The target was a VHS domain-containing protein from Jimgerdemannia flammicorona.

Target sequence: MGLFGFSKKIDPNSITGKIEAVVNPKKSAQNPATVDEIAVLVDASETGPEEASKALFKSLKSFKPTKQILALELLTGLADRSEKFRPQLANQTFVDFFYVNATVSWVDVTFKAKIIKAAQHWQNEYKGEESFVPAATLYQNIMSHRR

Starting nanobody, numbered sequentially along the chain: QVQLVESGGGLVQAGGSLRLSCAASGRLSSDYIMGWFRQAQGKEREFVATIILPGSLTYYTNSVKGRFTISRDDATNTVYLQMNSLKPEDTAIYYCAADNLGGGAPPTDLDAYAYWGQGTQVTVSS

A model of the two together, with the target as the first chain:
Amino acid sequence: MGLFGFSKKIDPNSITGKIEAVVNPKKSAQNPATVDEIAVLVDASETGPEEASKALFKSLKSFKPTKQILALELLTGLADRSEKFRPQLANQTFVDFFYVNATVSWVDVTFKAKIIKAAQHWQNEYKGEESFVPAATLYQNIMSHRR
Amino acid sequence: QVQLVESGGGLVQAGGSLRLSCAASGRLSSDYIMGWFRQAQGKEREFVATIILPGSLTYYTNSVKGRFTISRDDATNTVYLQMNSLKPEDTAIYYCAADNLGGGAPPTDLDAYAYWGQGTQVTVSS
């Protein structure tokens, strides 16, 4: 309960804290940061991209579709706004996660559909960006599995 | 038909380490899920860790994160559970479980796994 919040020792003003607020919209009194605000914090910190990607991946692995969808939306929004963040999305950990979750039957259909739409967006917008190629080819890999 | 054979269980003092092995024989597809559950005396069988192909997606129950590591040998369809910093509450029968990927249940559910080993006892003494 309250001890969990205290035992986390997460600064609510940190990148991690702001991401946690976005993906856990339970508190009506709390007004979570916008994706634009988080992108500014990510760009301003040498370790900001890694901090953000770690926090988002935790929520993506949660098996809670609402949290997963919010994390994916924030991830996509950061990738669109931050050139510094985009390479985080292209690592094999994210690529494998999205491929598996787009192709297996036990994943929530709304989350699966949003993964496929995100992959198509990444192909269309970032195909020419060499550091992003693994994420930009994800859509083709998903569609090849589907045949 | 897949047969799973566990090994590596035993008695160890608290703070010690063990490595469990699970060798799968028979036909798993190139996309599969394989992992570990445990059952302490008087308790239900619970999820410990799993690894998913393709890729290296791993999932752990919260009580073992940072202490246990699941890994695999692609050539032999063998999965390992490296168990460090063992505690008395880790005492249980550890079961290897596997299936082809694509079942109707998430990897933390017993229903995700069609094939089960016979179990290996891990006892952690104080």

All structures and binding outcomes described here were computed, not measured.

## Step 1: Positions 57, 103 and 107

The first mutations in the binder were Leu57 to Val in CDR2, and Gly103 to Leu and Pro107 to Val in CDR3. Leu57 had rested against target Phe97 and Val100, the Gly103 backbone had hydrogen-bonded to target Ser105, and Pro107 had contacted target Phe63 and Trp106.

The variant ranked far worse than the starting design, which remained the current lead. It could not be placed reliably on the target, so no contacts explained the loss.

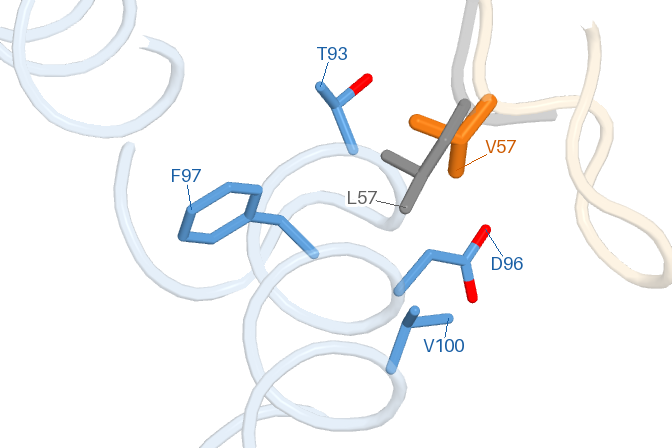
Leu57 to Val, overlaid on the earlier pose near target Phe97 and Val100, with the old side chain gray, the new one orange and target residues blue. Throughout, dashed lines are the polar contacts of just the one model drawn; the text follows the consensus of the predictions, so the two can differ.

## Step 2: Positions 54, 57 and 107

Pro54 to Thr, Leu57 to Tyr and Pro107 to Arg came next. Pro54 had lain against target Tyr99 and Val100, Leu57 against Phe97 and Val100, and Pro107 against Phe63 and Trp106.

This combination ranked far worse and gave no dependable complex. More polar side chains may have suited these hydrophobic patches poorly.

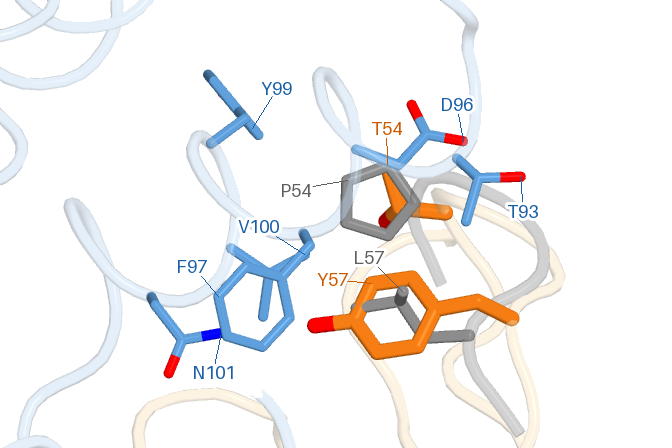
Leu57 to Tyr and Pro54 to Thr, overlaid on the earlier pose near target Phe97, Tyr99 and Val100.

## Step 3: Positions 102, 104 and 108

CDR3 received Gly102 to Leu, Gly104 to Val and Thr108 to Trp. Both glycines had grazed the target loop around Ser105, while Thr108 had contacted target Phe63.

The result ranked worse. Leu102 found no stable partner, the backbone of binder Val104 hydrogen-bonded to target Ser105, and Trp108 met target Trp106. The binder shifted, perhaps to accommodate the added bulk, and its Thr58 and Tyr59 lost hold of target Lys61.

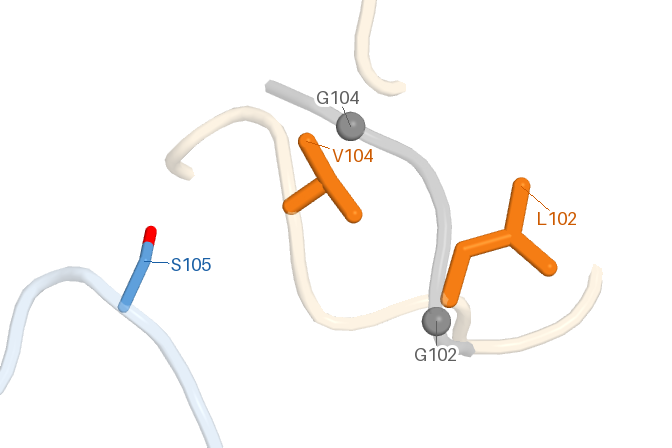
Gly104 to Val and Gly102 to Leu near target Ser105, with the old binder overlaid on the new pose.

## Step 4: Positions 59, 103 and 105

This step combined Tyr59 to Trp, Gly103 to Arg and Ala105 to Val. On the target, Tyr59 had contacted Lys61 and Phe63, Gly103 had bonded to Ser105, and Ala105 had brushed Trp106.

It ranked far worse, with no trustworthy binding geometry. Three larger side chains might have crowded the interface.

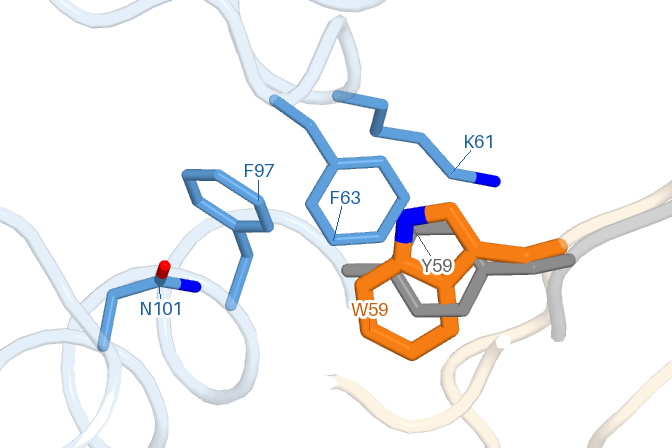
Tyr59 to Trp beside target Lys61, Phe63 and Phe97.

## Step 5: Positions 52, 55 and 101

Ile52 to Arg was paired with Gly55 to Leu and Leu101 to Val. Ile52 and Leu101 had shared target Val100, Leu101 had also reached target Val104, and Gly55 had skimmed target Asp96.

The design ranked far worse, and its placement was uncertain. Putting a charge against a valine was one plausible cost, though it was not tested separately.

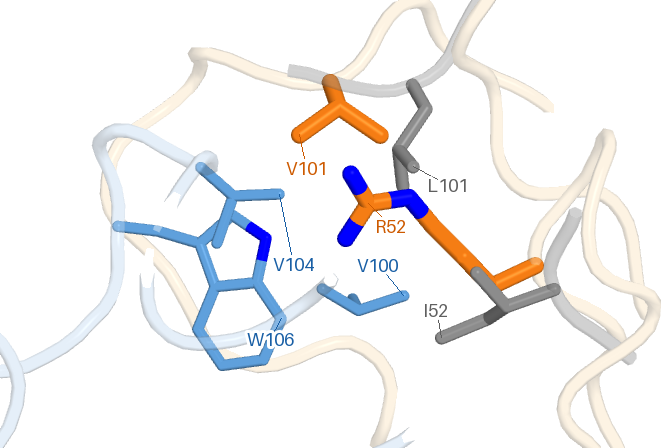
Leu101 to Val and Ile52 to Arg near target Val100, Val104 and Trp106.

## Step 6: Positions 55, 104 and 107

The mutations were Gly55 to Tyr, Gly104 to Tyr and Pro107 to Leu. Gly55 had lightly touched target Asp96, as Gly104 had target Ser105 and Trp106. Pro107 had sat against target Phe63 and Trp106.

Together they ranked far worse. No reliable complex emerged, leaving the cause unresolved.

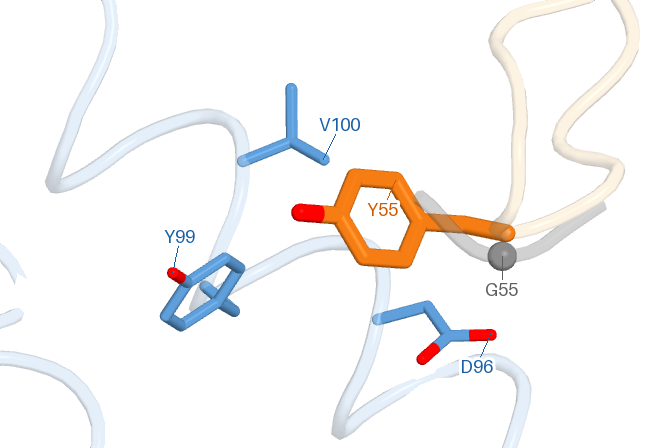
Gly55 to Tyr, overlaid on the earlier pose near target Asp96, Tyr99 and Val100.

## Step 7: Position 101

Leu101 to Pro was made alone. The leucine had spanned target Val100 and Val104.

Proline ranked worse. It only grazed target Val104 and Ser105, and binder Pro54 lost contact with target Val100. The compact ring probably lacked the reach to cover both valines.

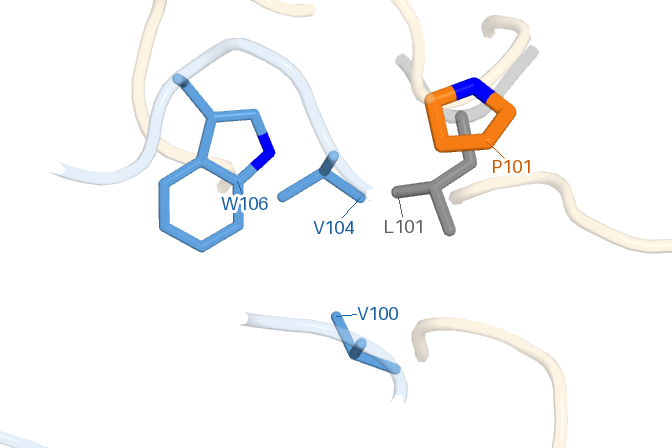
Leu101 to Pro near target Val100, Val104 and Trp106.

## Step 8: Positions 54, 102 and 108

The starting design next received Pro54 to Leu, Gly102 to Asn and Thr108 to Ile. Pro54 had contacted target Tyr99 and Val100, Gly102 had brushed target Ser105, and Thr108 had leaned on target Phe63.

This variant ranked better and became the current lead, carrying all three mutations forward. Leu54 and Ile108 kept the same partners, presumably offering them more nonpolar surface. Asn102 settled against target Val104 and hydrogen-bonded to both the backbone and side chain of target Ser105, a role suited to an amide that can donate and accept. The gain could not be assigned to any one mutation.

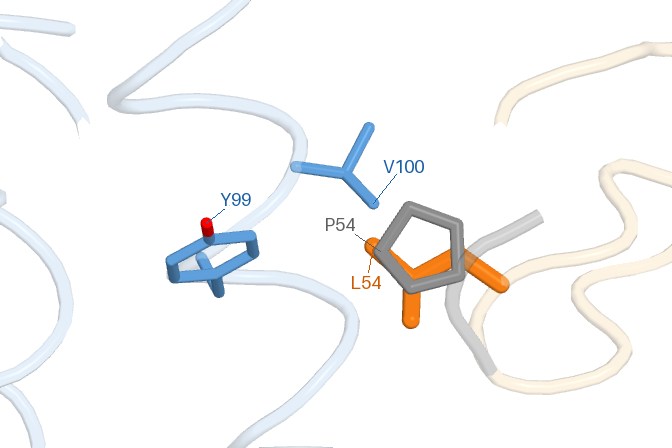
Pro54 to Leu beside target Tyr99 and Val100.

## Step 9: Position 104

Gly104 to Pro altered a binder residue that had only skimmed target Ser105 and Trp106.

The mutation ranked better and was kept in the current lead. Pro104 merely brushed target Trp106, so contacts did not explain the gain. Proline restricts the backbone and may have steadied CDR3 in a favorable shape.

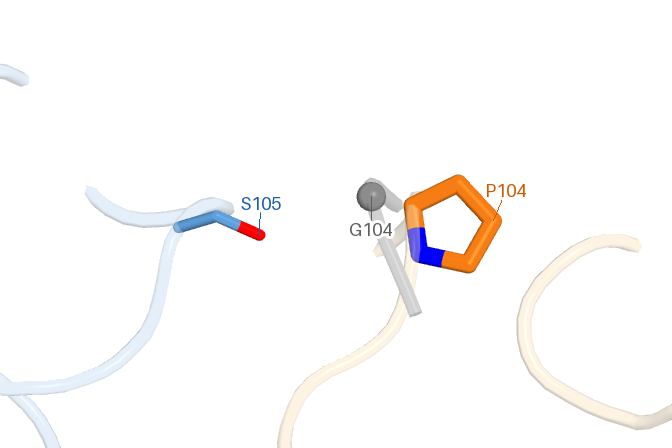
Gly104 to Pro near target Ser105.

## Step 10: Positions 55, 101 and 106

Gly55 to Lys, Leu101 to Phe and Pro106 to Val were introduced together. Gly55 had grazed target Thr93 and Asp96. Leu101 had covered target Val100 and Val104 while its backbone bonded to target Trp106, and Pro106 had contacted target Phe63 and Trp106.

Against the current lead, this ranked worse. Lys55 lay along target Asp96, Tyr99 and Val100, and Phe101 and Val106 retained the old packing partners. However, the bond to Trp106 disappeared, and Asn102 traded its contacts for a bond from its own backbone to target Ser105. Disturbing CDR3 apparently outweighed the added packing.

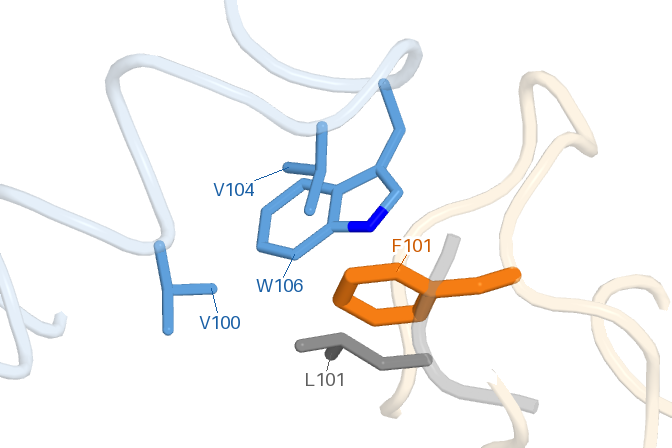
Leu101 to Phe near target Val100, Val104 and Trp106.

## Step 11: Positions 52, 57 and 103

Next came Ile52 to Val, Leu57 to Asn and Gly103 to Ser. On the target, Ile52 had touched Val100 and Trp106, Leu57 had met Phe97, and the Gly103 backbone had bonded to Ser105.

The set ranked far worse and could not be positioned convincingly. Reduced hydrophobic surface or the loss of glycine's backbone freedom may have contributed.

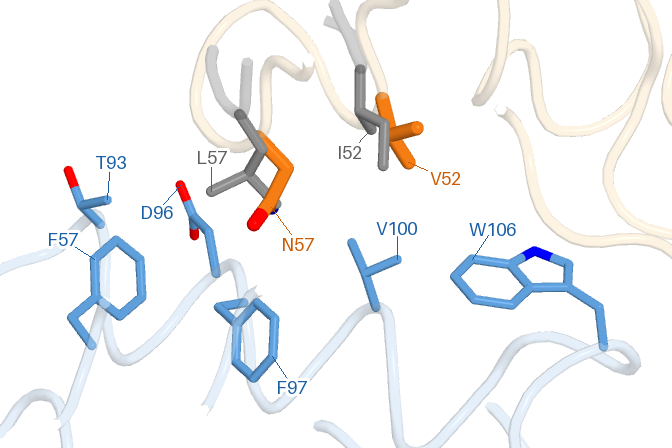
Leu57 to Asn and Ile52 to Val near target Phe97, Val100 and Trp106.

## Step 12: Positions 55, 101 and 105

Gly55 to Asn accompanied Leu101 to Gly and Ala105 to Lys. Leu101 had engaged target Val100, Val104 and Trp106, whereas Gly55 had only brushed target Thr93 and Asp96, and Ala105 target Trp106.

The variant ranked far worse. Asn55 contacted Asp96, Lys105 stayed peripheral, and Gly101 offered only a backbone bond to target Ser105. Asn102 again lost its side-chain contacts. As in step 7, uncovering the target valines was a likely cost.

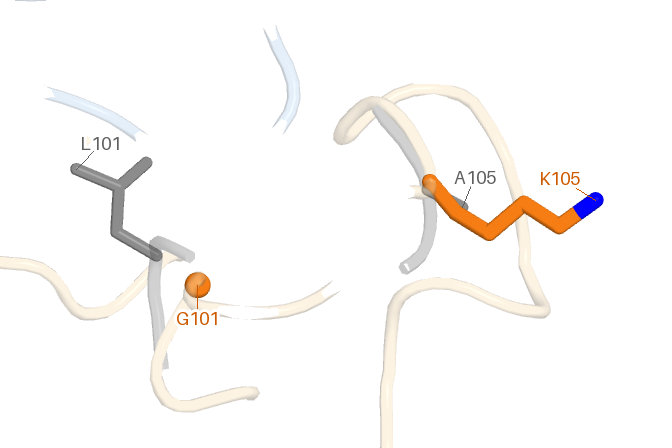
Leu101 to Gly and Ala105 to Lys, with the old binder overlaid on the new pose and no target residue near enough to draw.

## Step 13: Position 106

Pro106 to Val was now tested alone. The proline had nestled against target Phe63 and Trp106.

By itself, valine ranked far worse, a larger drop than with its companions in step 10. It still touched both rings, but Leu101 lost its bond to Trp106 and Leu54 left target Tyr99 and Val100. Binder Leu53 instead met target Asp96 and Val100, and binder Ser56 bonded to target Thr93. These distant changes suggested that proline helped set how the binder sat.

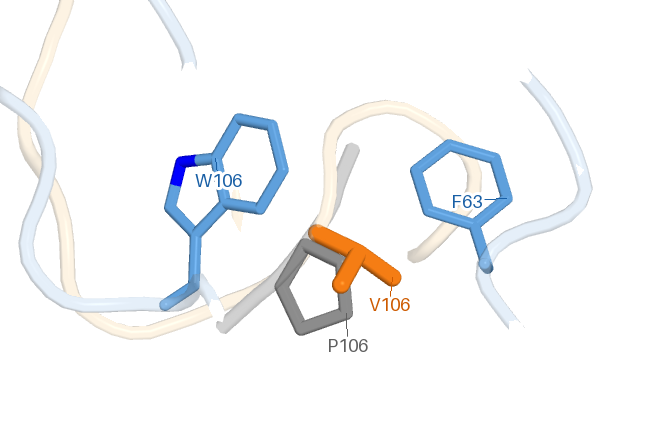
Pro106 to Val beside target Phe63 and Trp106.

## Step 14: Positions 57, 59 and 106

This step joined Leu57 to Phe, Tyr59 to Asn and Pro106 to Arg. On the target, Leu57 had contacted Phe97, Tyr59 had touched Lys61 and Phe63, and Pro106 had bridged Phe63 and Trp106.

The combination ranked far worse. Phe57 additionally reached target Thr93 and Asp96, while Asn59 kept Phe63 and bonded to the Lys61 backbone. Arg106 retained only Trp106, and Asn102 lost target Val104 and the Ser105 side chain. Removing the proline could have sufficed, although the other mutations were not isolated.

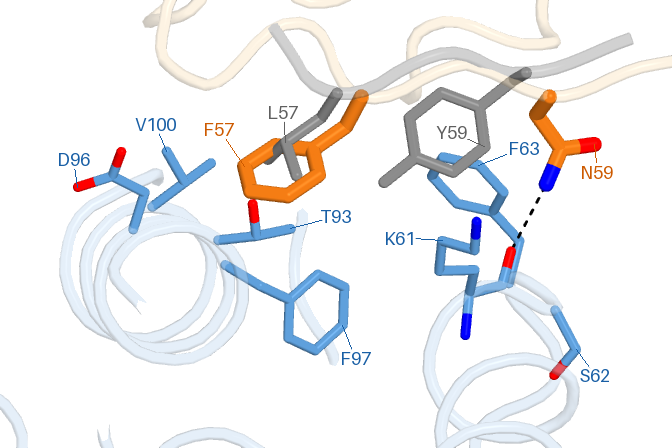
Leu57 to Phe and Tyr59 to Asn near target Lys61, Phe63, Thr93, Asp96 and Phe97.

## Step 15: Position 106

Pro106 to Gln put a flexible, polar side chain where the ring had met target Phe63 and Trp106.

Glutamine ranked far worse. It kept only Phe63, Leu101 lost target Val100, and Asn102 lost target Val104 and the Ser105 backbone, although Leu57 gained Val100. Proline again appeared to support its neighbors as well as make its own contacts.

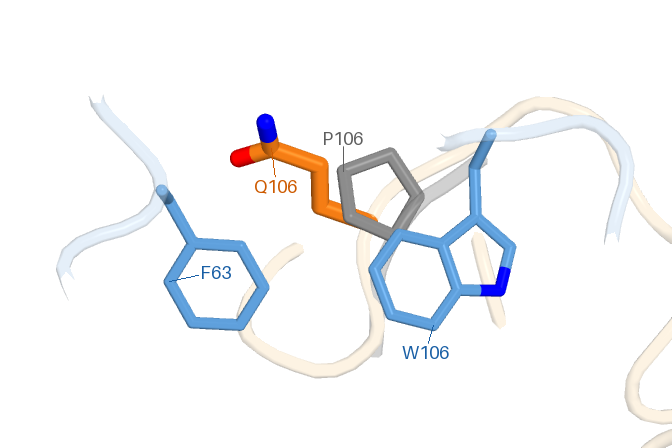
Pro106 to Gln beside target Phe63 and Trp106.

## The resulting design

The best design was the lead from step 9, carrying Pro54 to Leu, Gly102 to Asn, Gly104 to Pro and Thr108 to Ile. It ranked far better than the start, and its interface was predicted with confidence.

Final sequence: QVQLVESGGGLVQAGGSLRLSCAASGRLSSDYIMGWFRQAQGKEREFVATIILLGSLTYYTNSVKGRFTISRDDATNTVYLQMNSLKPEDTAIYYCAADNLNGPAPPIDLDAYAYWGQGTQVTVSS

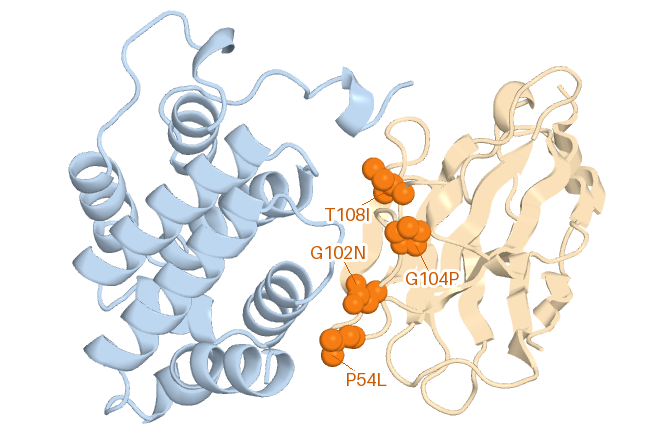
The whole final complex, with the target pale blue, the binder pale orange and side chains that differ from the start as orange spheres.

The predictions favored hydrophobic CDR2 residues over the target helix bearing Phe97, Tyr99 and Val100, supplied here by Ile52, Leu54 and Leu57. Nearby, the binder's Thr58 backbone and Tyr59 ring held target Lys61. In CDR3, they favored leucine at 101 across target Val100 and Val104, with Asn102 and the Gly103 backbone hydrogen-bonding to target Ser105, and proline at 104. The nonpolar Pro106 and Pro107 covered target Phe63 and Trp106, joined at Phe63 by Ile108.

Single mutations gave the clearest support to binder Leu101, Pro104 and Pro106, while the other preferences rested on combined mutations or modelled contacts. The predictions argued against replacing Pro106 or shortening Leu101. Less directly, they also disfavored changing Gly103 or Pro107, placing polar groups against the hydrophobic patches, and adding bulk at the expense of existing hydrogen bonds.